# Designing a nanobody against an HPr family protein

The target is an HPr family phosphocarrier protein from a Lachnospiraceae bacterium: MVQKKMAIDITADLDRRPIAKLVQEASKFESTVYFEYKDKKVNAKSIMGMMTFISIMNRATAANDLIDVIVNGSDEEEAMKSIEAFFA

The starting nanobody, numbered sequentially along its chain: QVQLVESGGGLVQAGGSLRLSCAASGFTSSIKNVAWYRQAPGKEREWVAAISTRSGTPRYADSVKGRFTISRDNAKNTVYLQMNSLKPEDTAVYYCNVLVRIGSLLPSVYWGQGTQVTVSA

The two are predicted to dock like this:
Amino acid sequence: MVQKKMAIDITADLDRRPIAKLVQEASKFESTVYFEYKDKKVNAKSIMGMMTFISIMNRATAANDLIDVIVNGSDEEEAMKSIEAFFA
Amino acid sequence: QVQLVESGGGLVQAGGSLRLSCAASGFTSSIKNVAWYRQAPGKEREWVAAISTRSGTPRYADSVKGRFTISRDNAKNTVYLQMNSLKPEDTAVYYCNVLVRIGSLLPSVYWGQGTQVTVSA
């Protein structure tokens, strides 16, 4: 299992700015991928879950907080690098 | 590096007003959001308000909505918190903070030293 805190900074496009692409990217890996902020944990492979991620990002941004990225599986190192690159 | 200096705190009677300032210096172009927090003795630090430096969109905690107004002067890299109709429950040390990412470096959270607000009954 690998876990990292990330600064998630989205530009204010009102739609699900590349949420579907993030879900597709996370889904390439065997590892589980979760985003967590306070009492909210969302599965990065779930499009419905990730749509609620926008509200989580907005709360974290307003608070100047980092979001936890939690990856667990046989390809966890590669999956984490891919997620980091997506938000780079 | 970013440095934050809060000012404007003091002692005020209930129903009064204070204006807090958070002046930022250093790599301020990387600042996308400025937040105010407060911490009363024996309590956890709580989020109060924030403003996006890009859109100017303000956000408020329910406990202060309608009484506090956050604003920014982009030319001065300063964020203001206008606090009206103050209550003894507003007594706390007020802090501002920012989240900064510089290039490919890991993100850093910067806090000011805080300014005391005391509201007497």

All structures and binding effects here are computed predictions, not experimental measurements.

1. What does R54G + S108A do to the starting design? Result: predicted binding is essentially unchanged, and the starting design remains the baseline. Binder Arg54, in CDR2, only grazes target Thr11, and glycine loses even that. Neither serine nor alanine at CDR3 position 108 makes a lasting contact, so there seems to be little to lose.

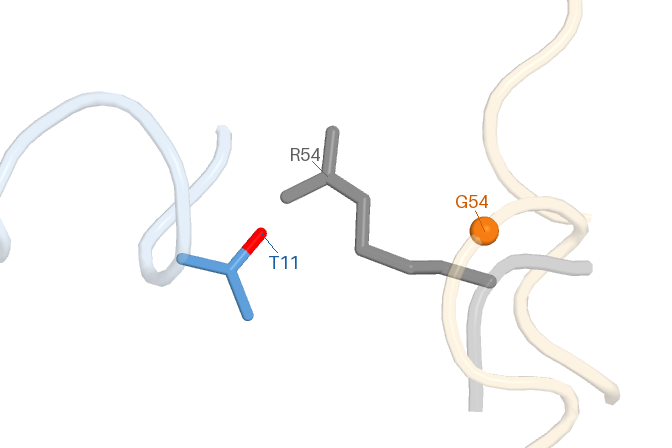
R54G near target Thr11, with old side chains in gray, new ones in orange and target residues in blue. Here and below, any dashes link polar atoms that lie close in one sampled model; some don't hold up in repeat predictions, and the text doesn't count them.

2. How does S104R + P107N in CDR3 compare? Result: predicted binding is much stronger, and this becomes the baseline. Binder Ser104 had no stable partner, whereas arginine forms a salt bridge with target Asp13. Binder Pro107 rested against target Ala7 and Leu66. Asparagine has the backbone NH that proline lacks, and it makes a backbone-to-backbone hydrogen bond with Ala7, in a target strand. The nanobody also shifts, giving up contacts with target Ala62 and settling more closely around target Asn64. Either mutation could be behind the gain.

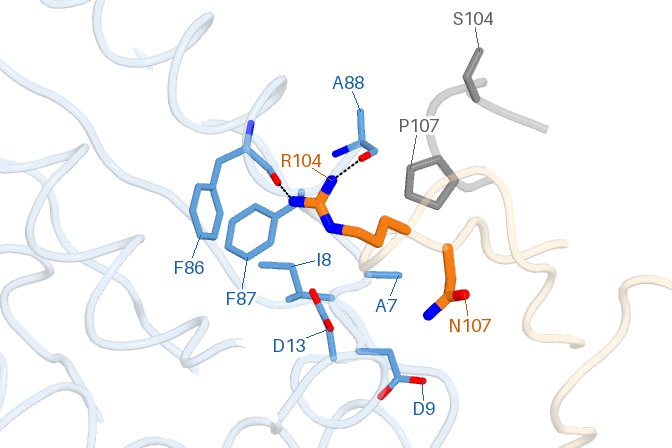
S104R + P107N near target Ala7 and Asp13, with the old binder overlaid on the new pose.

3. What happens with N33V + L105K? Result: the calculation strongly disfavors the pair and finds no reliable binding arrangement. In the baseline, CDR1's Asn33 hydrogen-bonds to target Asn64 and the backbone of target Ala62, which a valine side chain cannot do. Binder Leu105 lies against target Ile10, Ala12, Asp13 and Phe87, a largely nonpolar patch that probably suits charged lysine poorly.

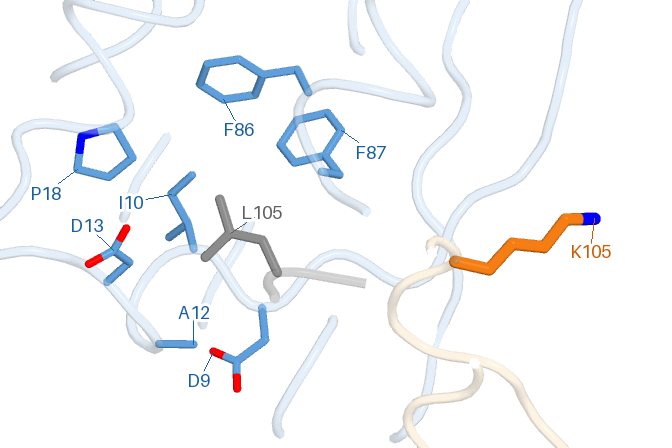
L105K overlaid on the earlier pose, near target Ile10, Ala12, Asp13 and Phe87.

4. What is the effect of V34P + L99T? Result: predicted affinity decreases sharply. Threonine at CDR3 position 99 still lies against target Asn64, as leucine did, and binder Val34 had only slight contact to lose. Next door, however, binder Asn33 loses hydrogen bonds to target Ala62 and Asn64. Proline may distort the backbone that positions Asn33, though its effect is not isolated.

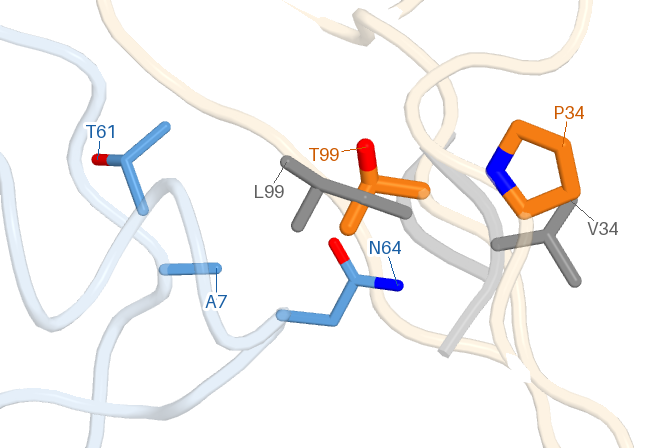
V34P + L99T near target Ala7, Thr61 and Asn64.

5. How does CDR3 respond to L99Y + R104Y + L105F + L106A? Result: the variant is expected to be a weaker binder. Binder Tyr99 reaches beyond target Asn64 to Ala7, Ile8, Asp9 and Thr61, and binder Tyr104 trades the Asp13 salt bridge for contact with target Arg16. Binder Phe105 finds nonpolar partners, but positions 105, 106 and 107 all lose their backbone hydrogen bonds to the target. The added packing apparently cannot make up for those polar links.

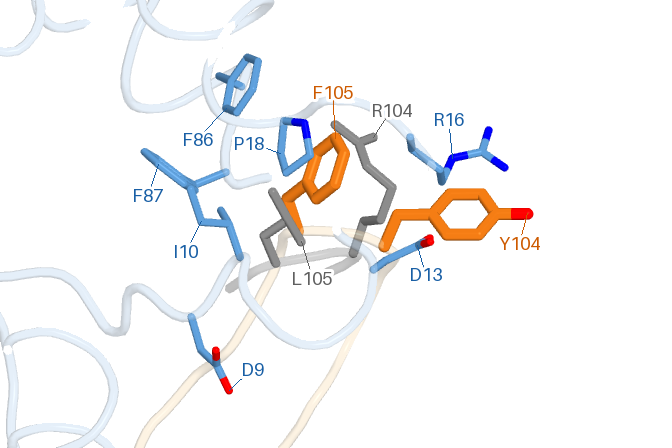
L105F and R104Y near target Ile10, Asp13, Arg16, Pro18 and Phe87.

6. What about N33D + R104L? Result: predicted binding is much weaker, with no dependable model of the complex. Aspartate resembles binder Asn33 in shape, but its charged side chain cannot donate a hydrogen bond to a backbone carbonyl. Leucine at binder position 104 cannot form the salt bridge to target Asp13. Either loss could matter.

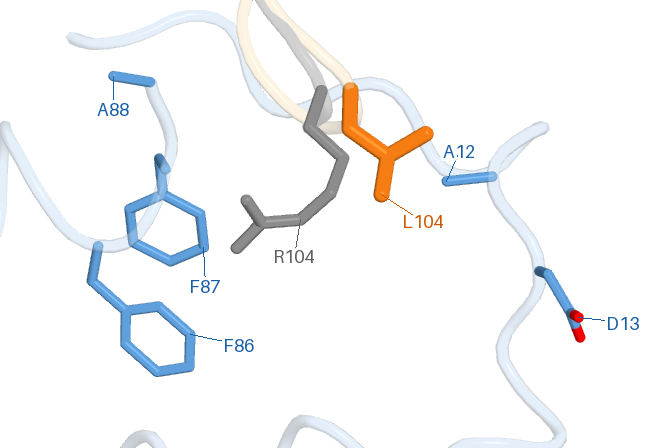
R104L near target Ala12, Asp13 and Phe87.

7. Where does L105P + N107G lead? Result: predicted affinity decreases. Binder Leu105 made backbone hydrogen bonds with target Asp9 and Phe87. Proline instead bonds to the backbone of target Ala7 and sits against Met6, Glu84 and Phe87, while binder Gly107 loses the Ala7 bond that asparagine made. The nanobody shifts back toward target Ala62 and loosens around Asn64, suggesting that the alignment of CDR3 affects the whole interface.

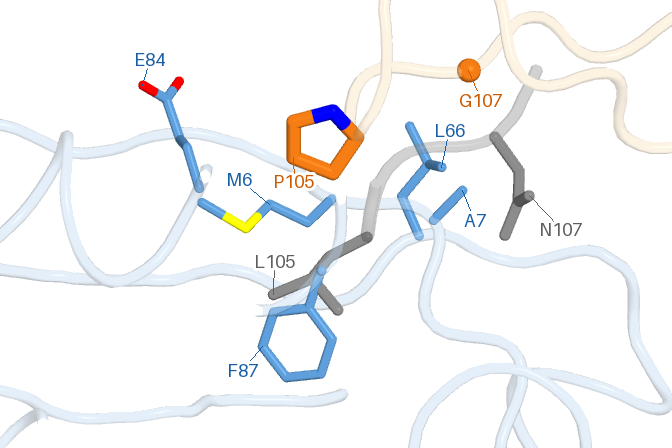
L105P + N107G near target Met6, Ala7, Glu84 and Phe87, with the old binder overlaid on the new pose.

8. What does L105F + N107R do? Result: the calculation favors it, and it becomes the baseline. Both positions keep their backbone hydrogen bonds. Binder Phe105 gives up target Ala12 but adds packing against Asp9 and Pro18, a plausible fit for a broad ring. Binder Arg107 forms a salt bridge with target Asp9, while binder Lys32 loses its own. Phe105 also appeared in round 5 without the backbone bonds, so its value probably depends on its neighbors.

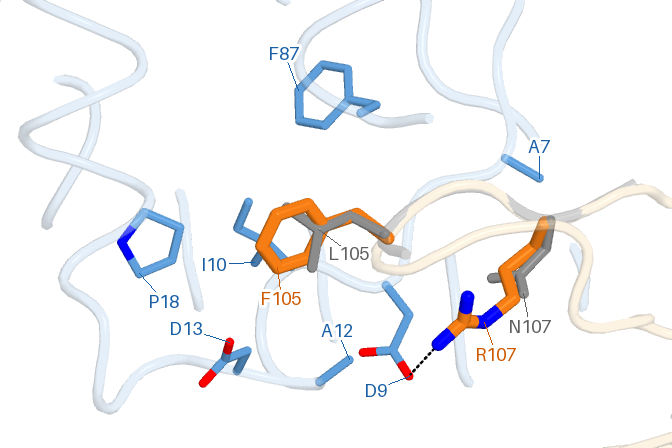
L105F + N107R near target Ala7, Asp9, Ile10, Pro18 and Phe87.

9. How does R59K + L99E + F105W + R107I fare? Result: predicted binding is far weaker, and no convincing complex emerges. The mutations alter CDR2's contact with target Ala62, place a charge where binder Leu99 meets target Asn64, enlarge the ring at 105 and remove the arginine paired with target Asp9. The charge at 99 is one suspect, but the causes cannot be separated.

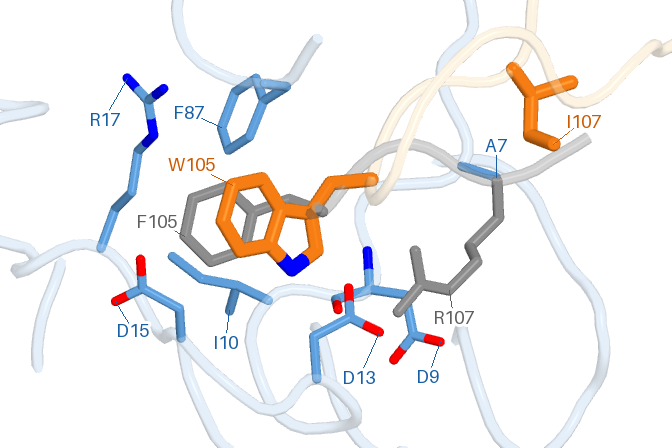
F105W and R107I near target Ala7, Asp9, Ile10 and Phe87.

10. What follows from K32R + N33L in CDR1? Result: predicted affinity falls steeply, with no trustworthy placement on the target. Binder Lys32 has no lasting contact in this baseline, and arginine preserves its charge. Leucine at 33 looks the likelier cause, since it removes the side-chain amide that hydrogen-bonds to the target's Ala62–Asn64 segment.

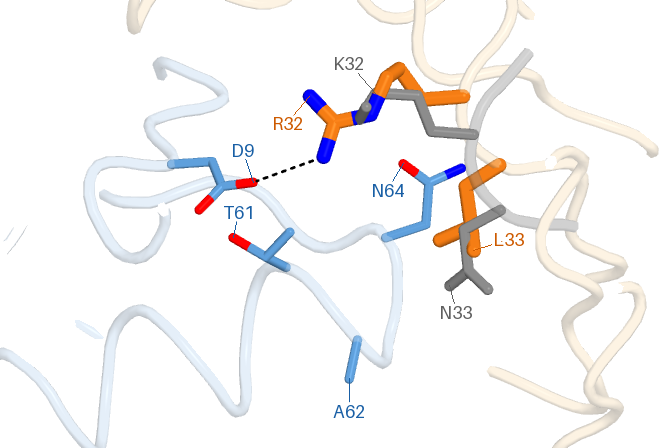
K32R + N33L near target Asp9, Thr61, Ala62 and Asn64.

11. What is the effect of S52P + R104S + F105L + R107P? Result: the calculation strongly disfavors this set. CDR2 position 52 stays off the target. Serine at 104 removes a like-charge encounter with target Arg16, but the pose shifts and binder Leu105 loses steady contact altogether. Binder Pro107 still touches target Ala7, without the backbone bond or the Asp9 salt bridge. Leucine bound at 105 in earlier designs, so the changes around it are more likely responsible.

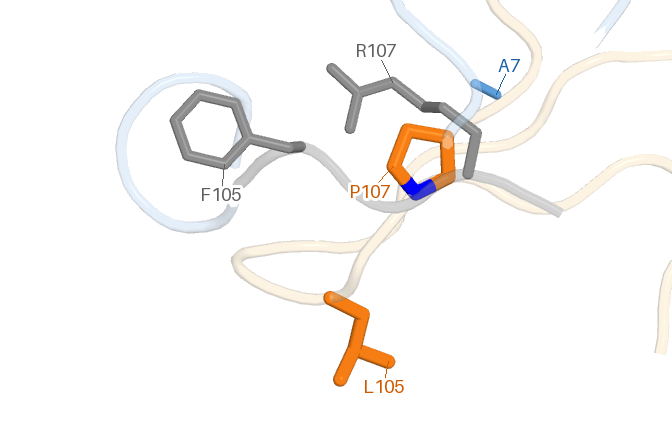
F105L and R107P near target Ala7, with the old binder overlaid on the new pose.

12. How does S52A + G103A + R107N + S108V compare? Result: predicted affinity increases, giving a new baseline. Binder Ala103 packs against target Ala88, which glycine only brushed, while positions 52 and 108 still have little or no contact. Binder Asn107 gives up the Asp9 salt bridge but keeps the backbone bond to target Ala7, so that salt bridge appears dispensable. Binder Leu106 loses its backbone bond to target Phe87, but binder Arg104 and Phe105 gain packing on target Asp13 and Phe86, respectively. A snugger loop may explain the gain.

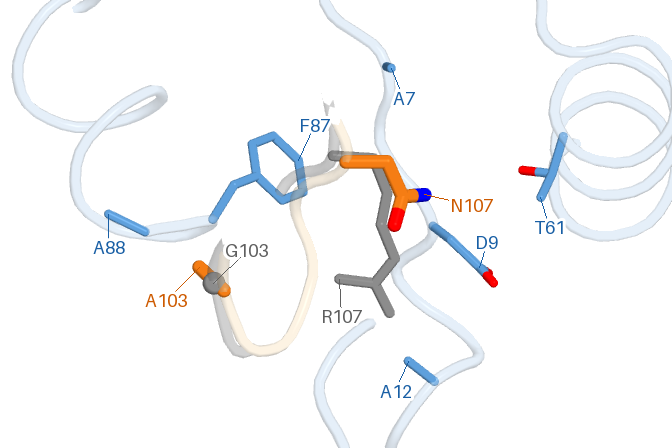
R107N and G103A near target Ala7, Asp9 and Ala88.

13. What happens with V34L + A35L in CDR1? Result: this is expected to be a much weaker binder. Binder Ala35 sat against target Asn64, and leucine extends to Ala63 too, while Leu34 makes no steady contact. Binder Asn33 loses hydrogen bonds to target Ala62 and Asn64, along with its packing on Asn64. The extra bulk probably crowds this segment away from Asn33.

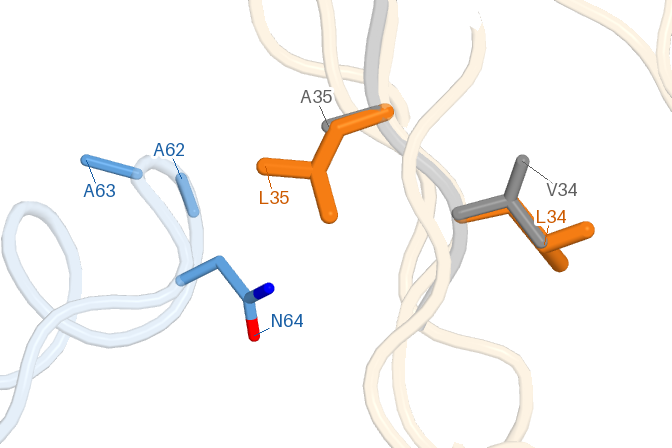
V34L + A35L near target Ala62, Ala63 and Asn64, with the old binder overlaid on the new pose.

14. What about V34I + F105W? Result: predicted binding stays about level, and the baseline is kept. Binder Ile34 skims target Asn64 as valine did. Binder Trp105 retains phenylalanine's contacts and adds a hydrogen bond to target Asp13. Binder Lys32 regains its salt bridge to target Asp9, but binder Arg104 and Asn107 lose some packing, so the changes may cancel. Tryptophan seems to fit, making it an unlikely sole cause of the round 9 result.

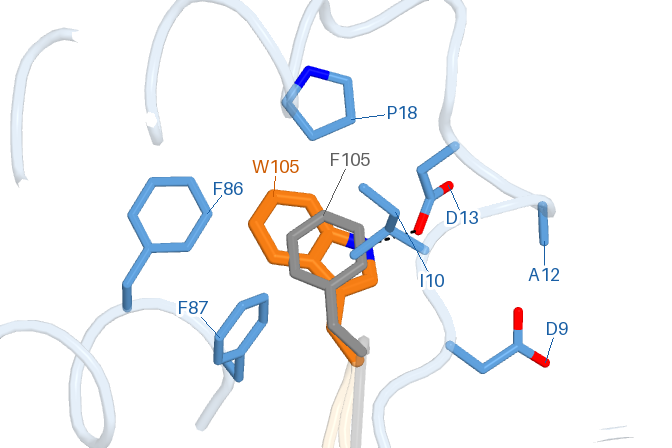
F105W near target Ile10, Asp13, Pro18, Phe86 and Phe87.

15. What does T53V + P58T + R101P + V109I do? Result: predicted binding is stronger, and the variant becomes the baseline. CDR2 positions 53 and 58 stay clear of the target, and proline at 101 loses only a faint contact with target Ala12. Binder Ile109, slightly longer than valine, turns glancing contacts into packing against target Ala7, Asn64, Asp65 and Leu66. Binder Asn33 also gains a hydrogen bond to the backbone of target Thr61. Better filling at 109 is the most visible explanation, though the other mutations may contribute.

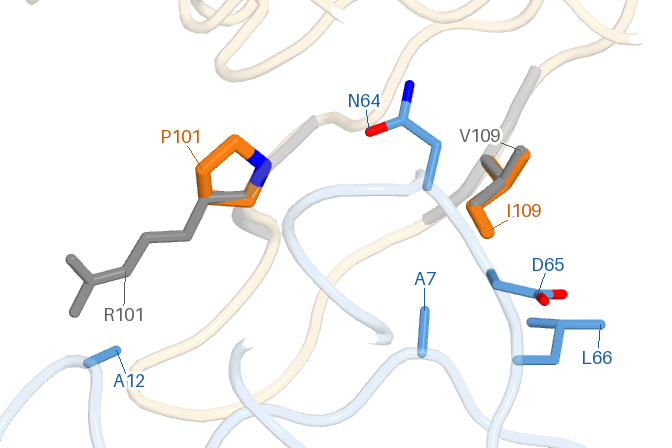
V109I and R101P near target Ala7, Ala12, Asn64, Asp65 and Leu66.

16. How does L99D + R104F fare? Result: predicted affinity drops greatly, and the calculation cannot place the nanobody with confidence. In this baseline, binder Arg104 pairs with target Asp13 and hydrogen-bonds to the backbone of target Asp15, and a phenylalanine side chain can do neither. Aspartate at 99 replaces leucine's packing on target Asn64 with a charge near an already acidic surface, which may also be costly.

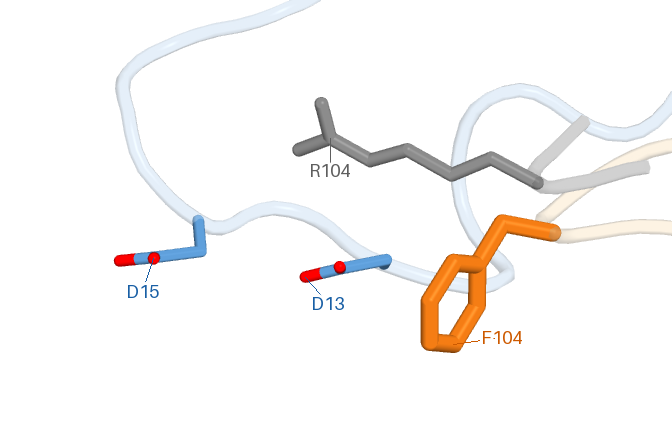
R104F overlaid on the earlier pose, near target Asp13 and Asp15.

17. What comes of K32F + L99F + L106W + I109V? Result: the set is heavily disfavored by the calculation, which yields no reliable complex. Binder Lys32 and Leu106 were only at the fringe of the interface, but Leu99 and Ile109 both lay against target Asn64. The new aromatic rings may crowd the site, and valine shortens the side chain at 109. No single cause stands out.

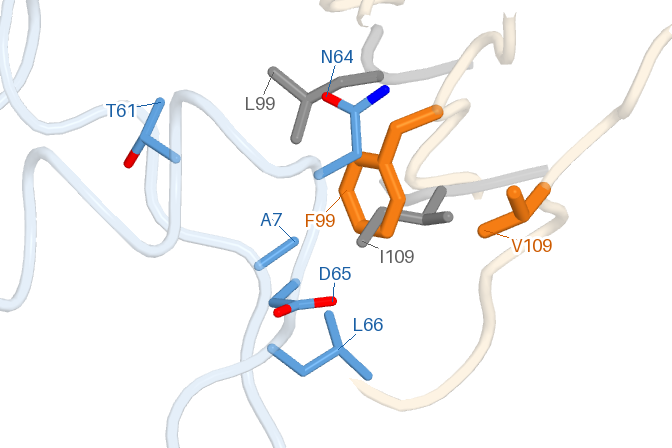
L99F and I109V near target Ala7, Asn64, Asp65 and Leu66.

18. What is the effect of N33L + V98L? Result: predicted binding is much weaker. Binder Leu33 keeps the backbone hydrogen bond to target Asn64 and packs against Ala62 and Asn64, but loses asparagine's side-chain bonds to Thr61 and Asn64. Binder Arg59 also leaves target Ala62, while position 98 only grazes Asn64 with either residue. Nonpolar packing seems a poor substitute for the amide at 33.

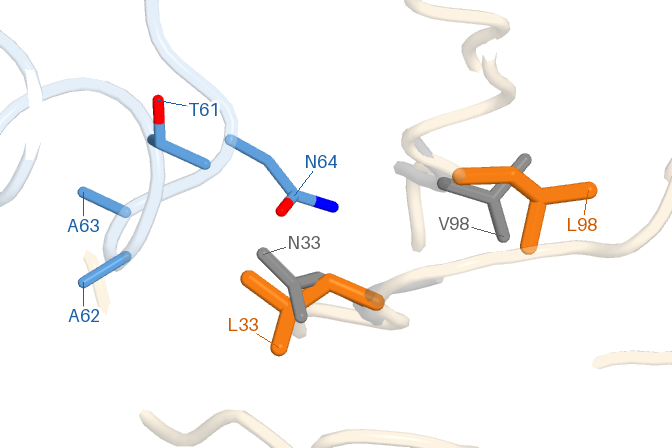
N33L + V98L near target Thr61, Ala62, Ala63 and Asn64.

The best design comes from round 15 and is predicted to bind much more strongly than the starting nanobody: QVQLVESGGGLVQAGGSLRLSCAASGFTSSIKNVAWYRQAPGKEREWVAAIAVRSGTTRYADSVKGRFTISRDNAKNTVYLQMNSLKPEDTAVYYCNVLVPIARFLNVIYWGQGTQVTVSA

It carries S52A + T53V + P58T + R101P + G103A + S104R + L105F + P107N + S108V + V109I.

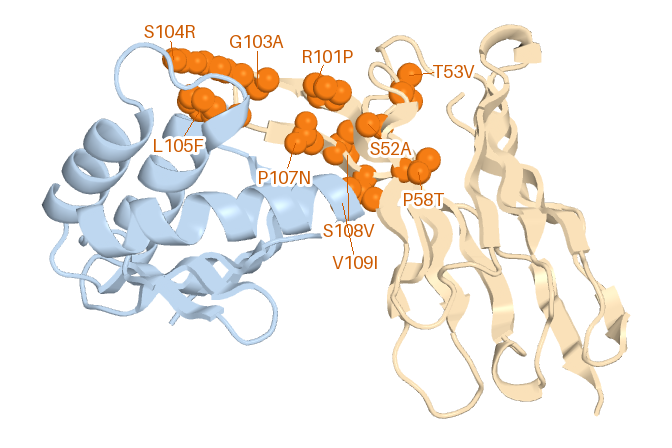
The final complex, with the target in pale blue, the binder in pale orange and side chains that differ from the start as orange spheres.

So what does this target want from a binder? Around target Asn64, the predictions favor hydrogen-bonding amides at binder positions 33 and 97, a small alanine at 35, and aliphatic packing from Leu99 and Ile109. Binder Tyr37, Trp47 and Arg59 support this patch at target Ala62 and Ala63. Position 97 was never varied, so its role is inferred from contacts alone.

Along CDR3, the predictions favor backbone hydrogen bonds from position 107 to target Ala7 and from 105 to target Asp9 and Phe87. Asparagine or arginine suits 107. Position 105 suits a large hydrophobic side chain, phenylalanine or tryptophan, against target Ile10, Pro18, Phe86 and Phe87. Arginine at 104 complements target Asp13, and alanine at 103 meets target Ala88.

The predictions argue against replacing binder Asn33, Leu99 or Arg104, adding bulk at 35, or placing proline at 34, 105 or 107. Every mutation was tested alongside others, so these preferences are inferences from combinations. Across them, extra contacts tend not to help when they come at the expense of the hydrogen bonds around target Asn64 or along the Ala7–Asp9 strand.